# Side-chain substitutions in a minibinder against GrpE

A phenylalanine on a loop, close to a proline, marked the binding site on GrpE, the bacterial nucleotide exchange factor for DnaK. A 70-residue minibinder met this loop and the neighboring strands with its first two helices. All structures and outcomes here were computed, and none came from an experiment.

Target sequence: MSGKKTNKEKPDNLHQQEPAGNGQEKSEIKVKGKESQPEPTFKVSEQEEIEYLGQEKEEKDSVCAAPEAGEPSREELIQKLQAELESKNRELEQLKKAVEELKERFLRAAAELDNVRKRAERDKEEFFQYALSDLLRDILPIIDNFERALKSAQAETDGQTFREGVELIYRMLLNLIKKYGVRPIELHDNKFDPSLHQALASEESAEVSEPLVMEELQKGYLIHNRLLRPTMVKVIIPKKD

Starting binder sequence: SGEELLYIDIAAKSILKIARESPNPPEGLRQLYLDYARKFLAEAKEFGPEPGRDPIEMAEEAIRILEAMQ

Predicted starting complex, target first:
Amino acid sequence: MSGKKTNKEKPDNLHQQEPAGNGQEKSEIKVKGKESQPEPTFKVSEQEEIEYLGQEKEEKDSVCAAPEAGEPSREELIQKLQAELESKNRELEQLKKAVEELKERFLRAAAELDNVRKRAERDKEEFFQYALSDLLRDILPIIDNFERALKSAQAETDGQTFREGVELIYRMLLNLIKKYGVRPIELHDNKFDPSLHQALASEESAEVSEPLVMEELQKGYLIHNRLLRPTMVKVIIPKKD
Amino acid sequence: SGEELLYIDIAAKSILKIARESPNPPEGLRQLYLDYARKFLAEAKEFGPEPGRDPIEMAEEAIRILEAMQ
């Protein structure tokens, strides 16, 4: 299962740059106003005082109709609406500034997150390479001992001396994998457990009431309590009618 | 209990992997794994439906594969 090494061409030339946000005194629309900000606002020209000089100095209160006293004149309503429009424009402009500031903060945070993620990916790859190198380095002395044992076998040794040498190398291997958290799977009560065992062969018997492990064909292992490989077993299965 | 669900999830995943990787198992082994897949499917359903890639989906797929082997 080693066909996974797909090379990934990165056809993206996406240059991740900080956002060039300068939303302090900048805006999208250059409309002159008393606030001297070039923001996109629907500015009714700000009126400090809208005086239509078509009226004289005040008249003495010689207005005749009290019936109209309860209704604002058309000019008073227009002035109220213009003042309200100006107030809404100011509020809109302040909200636009707040949105621009939030956009800048968001873009900066997104860029930092992307940089942190890229660094974490590089650190993870580097860590995997170091861990693999350490394991392979620890294997080399075991290979050296095998070579030494093979040279000694050519010098004519009895079977017991060779066996003792192989047992030593075997213990070195067990100690190495134990250093990395590997433990053998132990069979308890010869009970078949599909989470830990894989049956490669079976035999039927009327003498059992549930599947039992008859023989361990290949030892299984755990790594940090996760399944590294199952124990390969031969099982006895209850005979069915 | 969460421990029983974890065991069922591991066992269902193991059976599914075996079903996909072992073409033409001996009939005794095919039936053994089919029986276990059906058992774990029933047990997973007793804990109630849970959204996600739970052992129910894996056990059903394993059963489908094992039944198609004739």
């Amino acid at each position: 299962m080693s066909g996974k090494k797909t090379n990934k061409e990165k056809p993206d030339n996406l240059h991740q740059q900080e956002p060039a946000g300068n939303g302090q005194e900048k805006s999208e629309i250059k409309v002159k106003g008393k606030e001297s900000q070039p923001e996109p606002t629907f500015k009714v020209s700000e009126q400090e005082e809208i005086e239509y000089l078509g009226q004289e100095k005040e008249e003495k209160d010689s207005v005749c109709a009290a019936p109209e006293a309860g209704e604002p004149s058309r000019e008073e309503l227009i002035q109220k609406l213009q003042a309200e429009l100006e107030s809404k424009n100011r509020e809109l402009e302040q909200l636009k500034k707040a949105v621009e500031e939030l956009k800048e903060r968001f873009l900066r945070a997104a860029a930092e997150l992307d940089n942190v993620r890229k660094r974490a990916e590089r650190d993870k790859e580097e860590f995997f390479q170091y861990a693999l190198s350490d394991l392979l380095r620890d294997i080399l002395p075991i290979i050296d001992n095998f070579e030494r044992a093979l040279k000694s076998a050519q010098a004519e040794t009895d079977g017991q001396t060779f066996r003792e040498g192989v047992e030593l190398i075997y213990r070195m291997l067990l100690n190495l994998i134990k250093k990395y958290g590997v433990r053998p799977i132990e069979l308890h009560d010869n009970k078949f457990d599909p989470s830990l065992h894989q049956a490669l062969a079976s035999e039927e018997s009327a003498e059992v009431s549930e599947p039992l492990v008859m023989e361990e064909l290949q030892k299984g292992y755990l790594i940090h309590n996760r399944l590294l490989r199952p124990t390969m077993v031969k099982v006895i299965i209850p005979k069915k009618d | 209990s969460g421990e029983e669900l974890l065991y069922i999830d591991i066992a269902a995943k193991s059976i599914l992997k075996i079903a996909r990787e072992s073409p033409n198992p001996p009939e005794g082994l095919r039936q053994l794994y089919l029986d276990y897949a059906r058992k774990f499917l029933a047990e997973a359903k007793e804990f109630g439906p849970e959204p996600g890639r739970d052992p129910i989906e894996m056990a059903e797929e394993a059963i489908r594969i094992l039944e198609a082997m004739q």

Each variant was made from, and compared with, the best design so far.

## 1. Tyr36→Arg

Tyr36→Arg, in binder helix 2, ranked far lower than the starting design. The tyrosine had rested against target Phe192 and Pro194, whereas the variant could not be placed reliably. A flexible, charged side chain was probably a poor partner for these nonpolar rings.

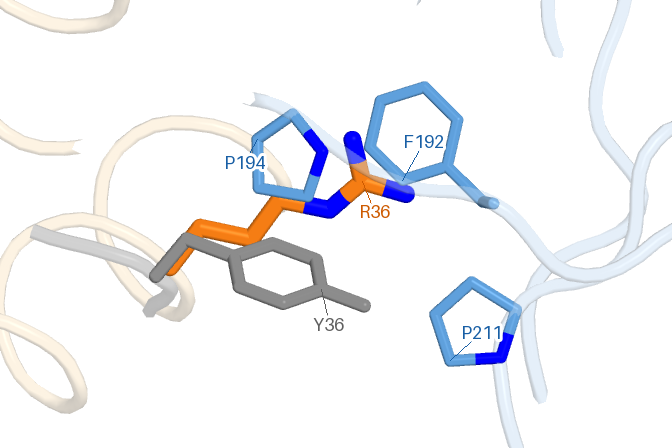
Tyr36→Arg overlaid on the earlier pose, with the old side chain gray, the new one orange, and target Phe192, Pro194 and Pro211 blue. Throughout, dashed lines are the polar contacts of just the one model drawn; some don't hold up in repeat predictions, and the text doesn't count them.

## 2. Leu32→Ile

The calculation strongly disfavored Leu32→Ile in helix 2. Leucine had contacted target Phe192 and Pro211, and its isomer gave no dependable binding geometry. Since size and nonpolar character were preserved, branching closer to the backbone was the likely difficulty.

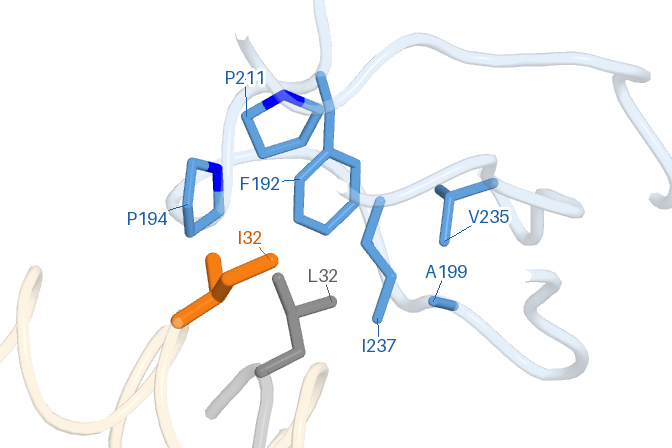
Leu32→Ile near target Phe192, Pro211, Val235 and Ile237.

## 3. Gly28→Trp

With Gly28→Trp, the design was predicted to bind far worse. This helix 2 glycine had only grazed target Ser202 and Ile237, and the variant's position was uncertain. The space beside those strand residues may have been too small for an indole ring.

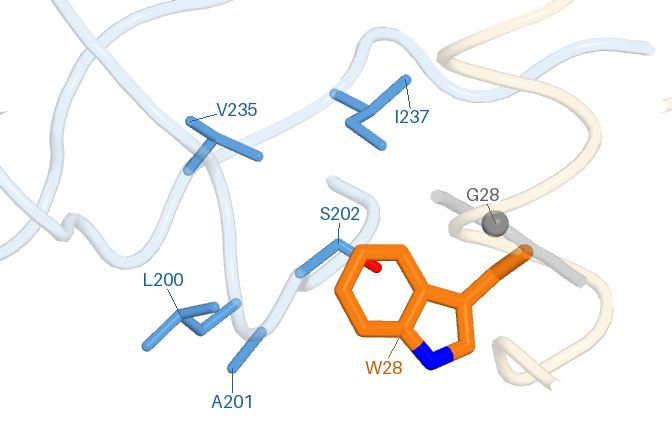
Gly28→Trp overlaid on the earlier pose, beside target Ala201, Ser202 and Ile237.

## 4. Tyr36→Phe

Tyr36→Phe was far inferior by the score. Phenylalanine retained a ring that could in principle meet target Phe192 and Pro194, yet no trustworthy complex emerged. The hydroxyl apparently mattered, but the tyrosine had shown no hydrogen bond to the target, so the contacts left this unexplained.

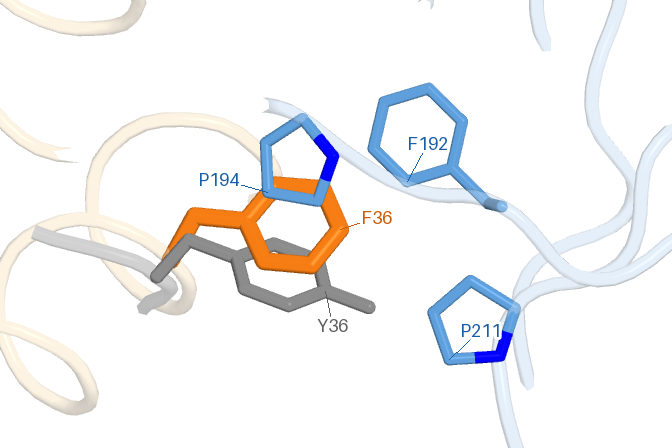
Tyr36→Phe superimposed on the earlier pose, with target Phe192, Pro194 and Pro211.

## 5. Ser14→Asn

Ser14→Asn, in helix 1, ranked higher and became the best design so far. Serine had merely brushed target Pro194, Ser195 and Leu227, while asparagine hydrogen-bonded to the backbone of target Pro194 and His197. The longer side chain probably let its amide reach main-chain groups that serine could not.

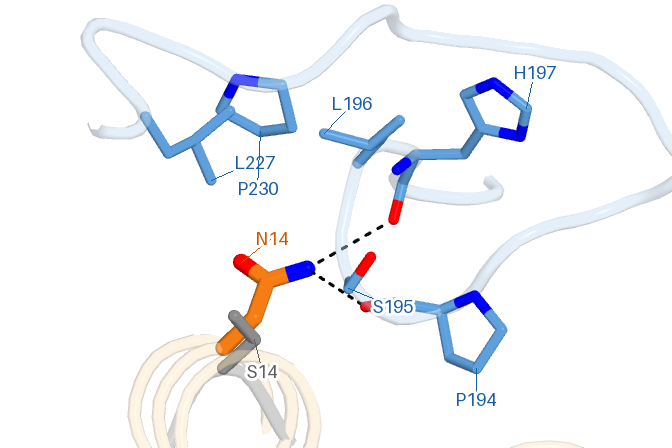
Ser14→Asn among target Pro194, Ser195, His197 and Leu227.

## 6. Tyr33→Ser

Tyr33→Ser was computed to be highly unfavorable. From helix 2, the tyrosine had leaned on target Phe192 and hydrogen-bonded to the backbone of Ala199. Serine left the docking uncertain, presumably because it lacked the ring and held its hydroxyl too far from the strand.

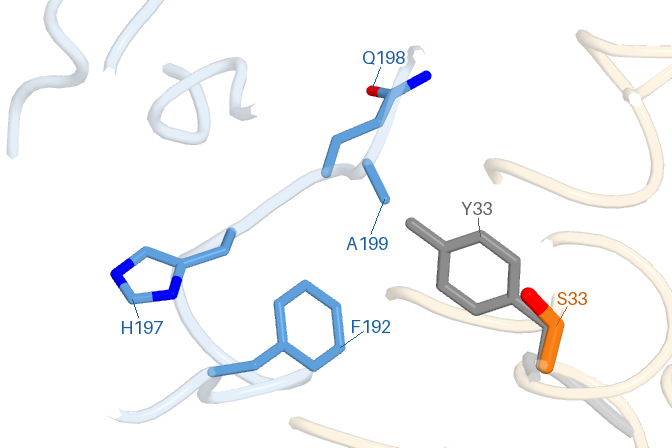
Tyr33→Ser overlaid on the earlier pose, near target Phe192, Gln198 and Ala199.

## 7. Ile18→Leu

The Ile18→Leu variant ranked much lower. Isoleucine in helix 1 had lain against target Gln198, but with leucine the binder had no reliable placement. The fit may have depended on isoleucine's shape, although this contact hardly explained so large a loss.

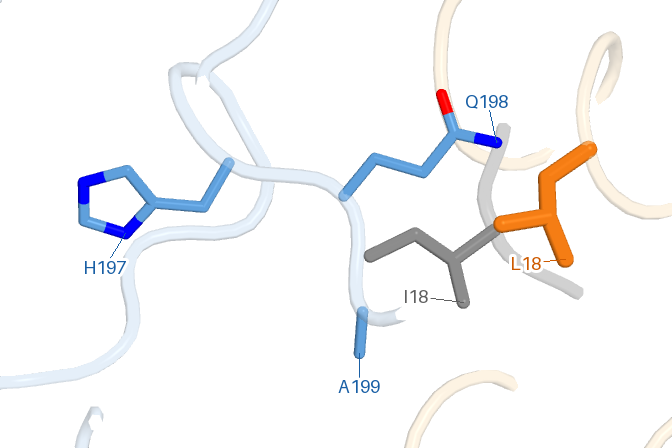
Ile18→Leu beside target His197, Gln198 and Ala199.

## 8. Ile15→Phe

Predicted binding was far worse after Ile15→Phe in helix 1. Isoleucine had sat against target Pro194, and the variant's arrangement was unresolved. Aromatic rings often pair well with proline, but here the larger, more rigid side chain may have crowded the loop.

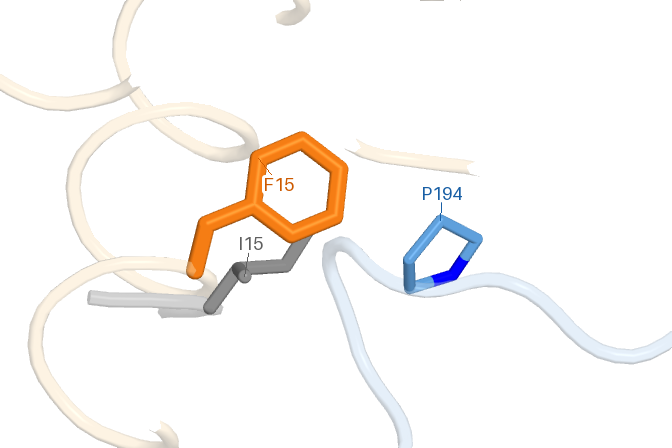
Ile15→Phe superimposed on the earlier pose, next to target Pro194.

## 9. Ala11→Thr

Ala11→Thr, in helix 1, was inferior by the score. Alanine had contacted target Ser195, and threonine reached Pro194 as well. However, the binder shifted: its Ile10 lost contact with Ser195, and its Asn14 lost the hydrogen bond to the target His197 backbone. The local gain seemed to cost more valuable contacts nearby.

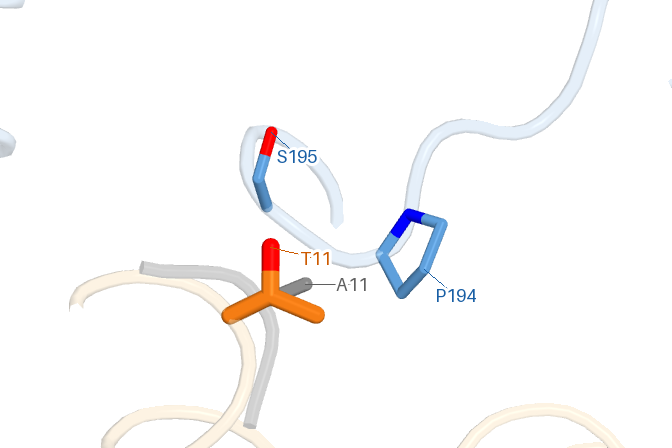
Ala11→Thr beside target Pro194 and Ser195.

## 10. Tyr36→Ile

Tyr36→Ile was heavily disfavored by the calculation. In the best design so far, the tyrosine spanned target Phe192, Pro194 and Pro211, while isoleucine yielded no credible complex. Together with the arginine and phenylalanine variants, this suggested a need for the whole tyrosine side chain, beyond simple hydrophobicity.

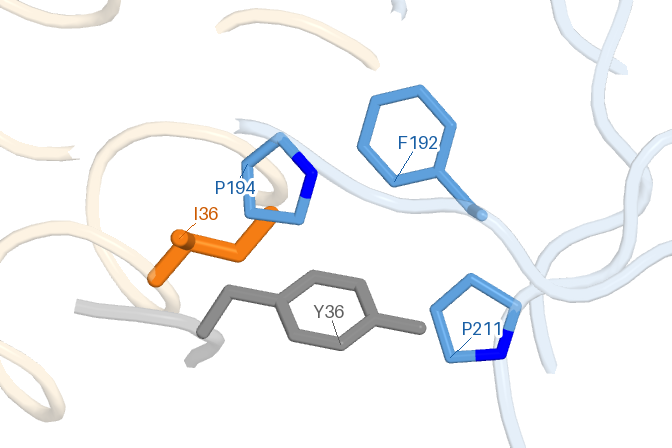
Tyr36→Ile with target Phe192, Pro194 and Pro211.

## 11. Tyr7→Ser

Tyr7→Ser was predicted to bind worse. The helix 1 tyrosine had hydrogen-bonded to target Asp193 and rested against both Asp193 and Ser195. Serine kept only a faint touch on Ser195, and was probably too short to bring its hydroxyl to the carboxylate.

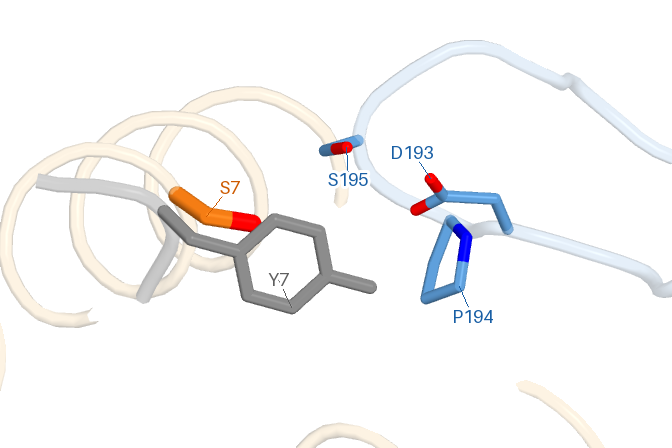
Tyr7→Ser near target Asp193, Pro194 and Ser195.

## 12. Ala11→Leu

Ala11→Leu ranked far lower. Alanine had fitted against target Ser195, whereas the leucine variant could not be positioned with confidence. As with threonine, extra bulk seemed to prevent helix 1 from seating properly on the loop.

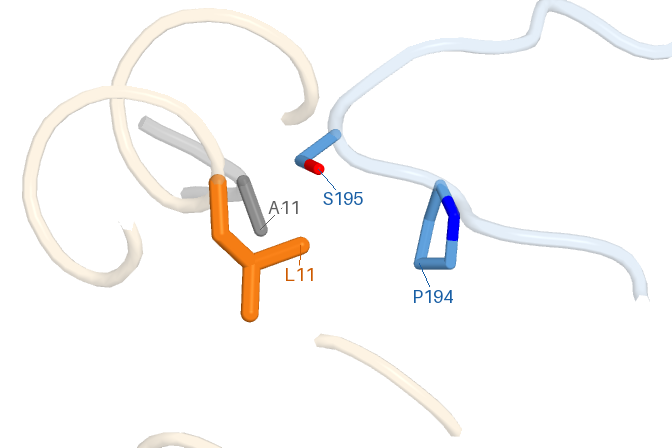
Ala11→Leu next to target Pro194 and Ser195.

## 13. Leu29→Ile

The calculation favored Leu29→Ile in helix 2, and it was carried forward with Asn14. Leucine had lain along the target strand from Ala199 to Ser202. Isoleucine kept Ala199, Leu200 and Ala201 but gave up Ser202. Its shape may have suited the strand better, though the contacts alone did not explain the gain.

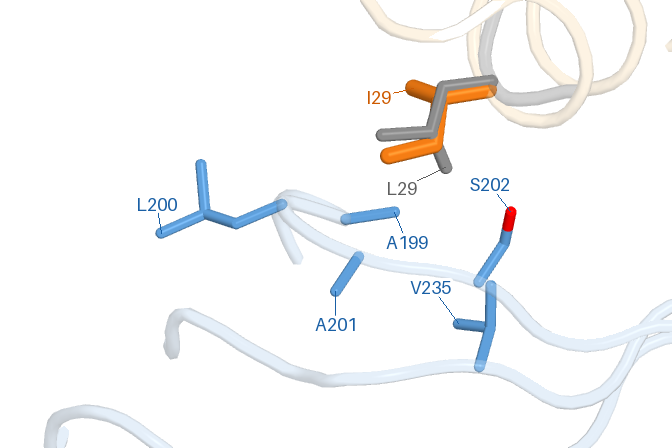
Leu29→Ile along target Ala199, Leu200, Ala201 and Ser202.

## 14. Leu32→Val

Leu32→Val was computed to be strongly unfavorable. Valine still met target Phe192 and Pro211, but the binder moved, and its Tyr7 lost its contacts with Asp193 and Ser195, including the hydrogen bond. Binder Ile10 and Asn14 gained contacts with target Asn225 and Ser195, respectively, while binder Lys13 came near the likewise positive target Arg226. Seating the shorter side chain may have pulled helix 1 out of position.

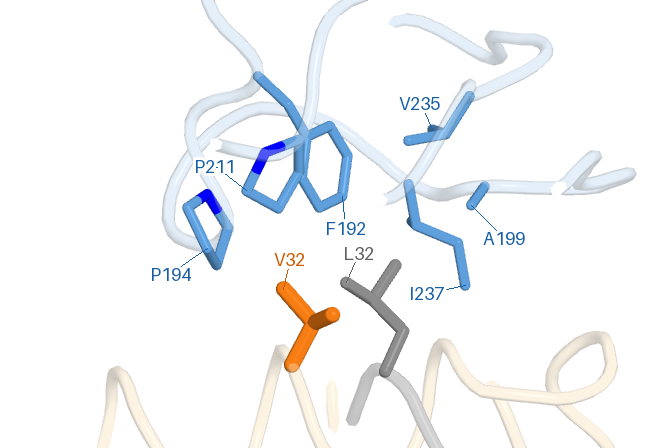
Leu32→Val among target Phe192, Pro211, Val235 and Ile237.

## 15. Ile10→Lys

Ile10→Lys, in helix 1, was superior by the score and joined Asn14 and Ile29 in the best design so far. Isoleucine had by then only skimmed target Ser195, and lysine lightly touched Ser195 and Asn225. Elsewhere, binder Asn14 settled against target Ser195 and Leu227, and binder Leu32 against target Ile237. The benefit therefore appeared indirect, as the lysine formed no salt bridge with the target.

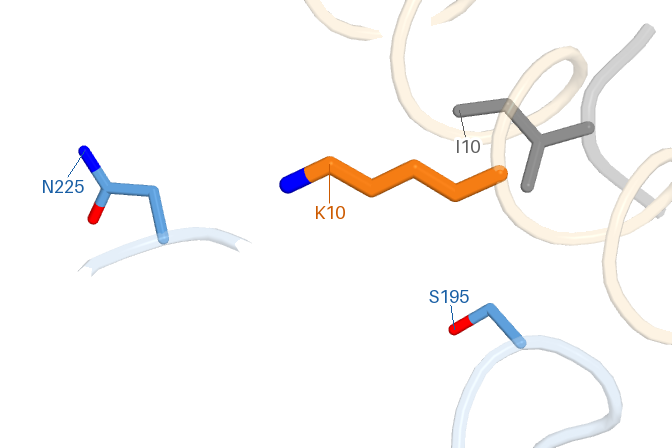
Ile10→Lys near target Ser195 and Asn225.

## 16. Asn14→Ile

The design carrying Asn14→Ile was predicted to bind much worse. Asparagine had hydrogen-bonded to the backbone of target Pro194 and His197 while contacting Ser195 and Leu227. Isoleucine, whose side chain cannot form such bonds, gave no dependable pose, supporting the inference that the amide mattered.

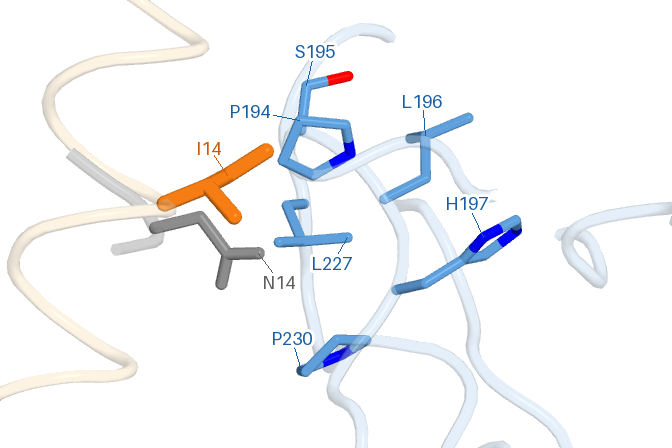
Asn14→Ile overlaid on the earlier pose, among target Pro194, Ser195, His197 and Leu227.

## 17. Gly2→Ser

Gly2→Ser ranked about the same and was not carried forward. Neither residue made persistent contact with the target from the start of helix 1, consistent with the neutral result.

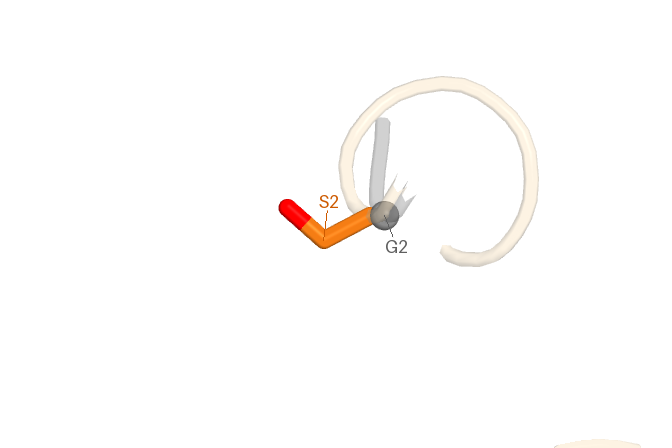
Gly2→Ser, with no target residue near enough to be drawn.

## The final design and what the predictions favored

The best design overall carried Ile10→Lys + Ser14→Asn + Leu29→Ile. It ranked far higher than the start, and its interface was predicted with confidence.

Final binder sequence: SGEELLYIDKAAKNILKIARESPNPPEGIRQLYLDYARKFLAEAKEFGPEPGRDPIEMAEEAIRILEAMQ

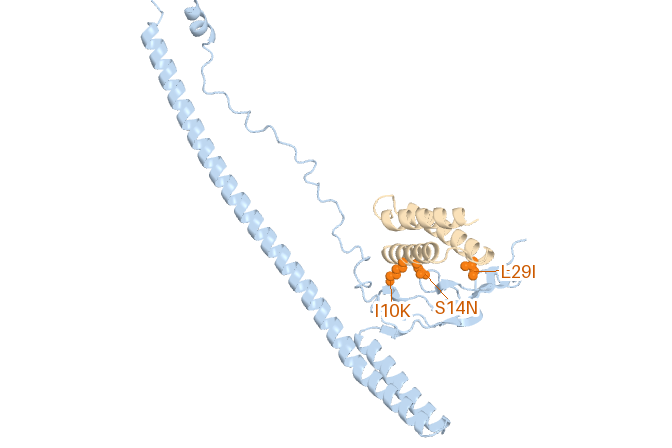
The final complex, with the target pale blue, the binder pale orange, and the side chains of Ile10→Lys + Ser14→Asn + Leu29→Ile as orange spheres.

On binder helix 2, the predictions favored closely fitted side chains around target Phe192: leucine at 32, tyrosine at 36, and a tyrosine at 33 that also hydrogen-bonded to the target Ala199 backbone. Isoleucine was preferred to leucine at 29, along the strand. Binder Phe40 contacted target Pro194 but was never varied.

On helix 1, they favored polar groups with enough reach: asparagine at 14 for the backbone of target Pro194 and His197, and tyrosine at 7 for target Asp193. Isoleucines at 15 and 18 supplied packing, and lysine was preferred at the peripheral position 10.

The calculations argued against added bulk at binder positions 11, 15 and 28, shortened side chains at 7, 32 and 33, and a nonpolar residue at 14. Even conservative substitutions at 18, 32 and 36 were predicted to weaken binding greatly, suggesting that this site required a particular shape as well as suitable chemistry.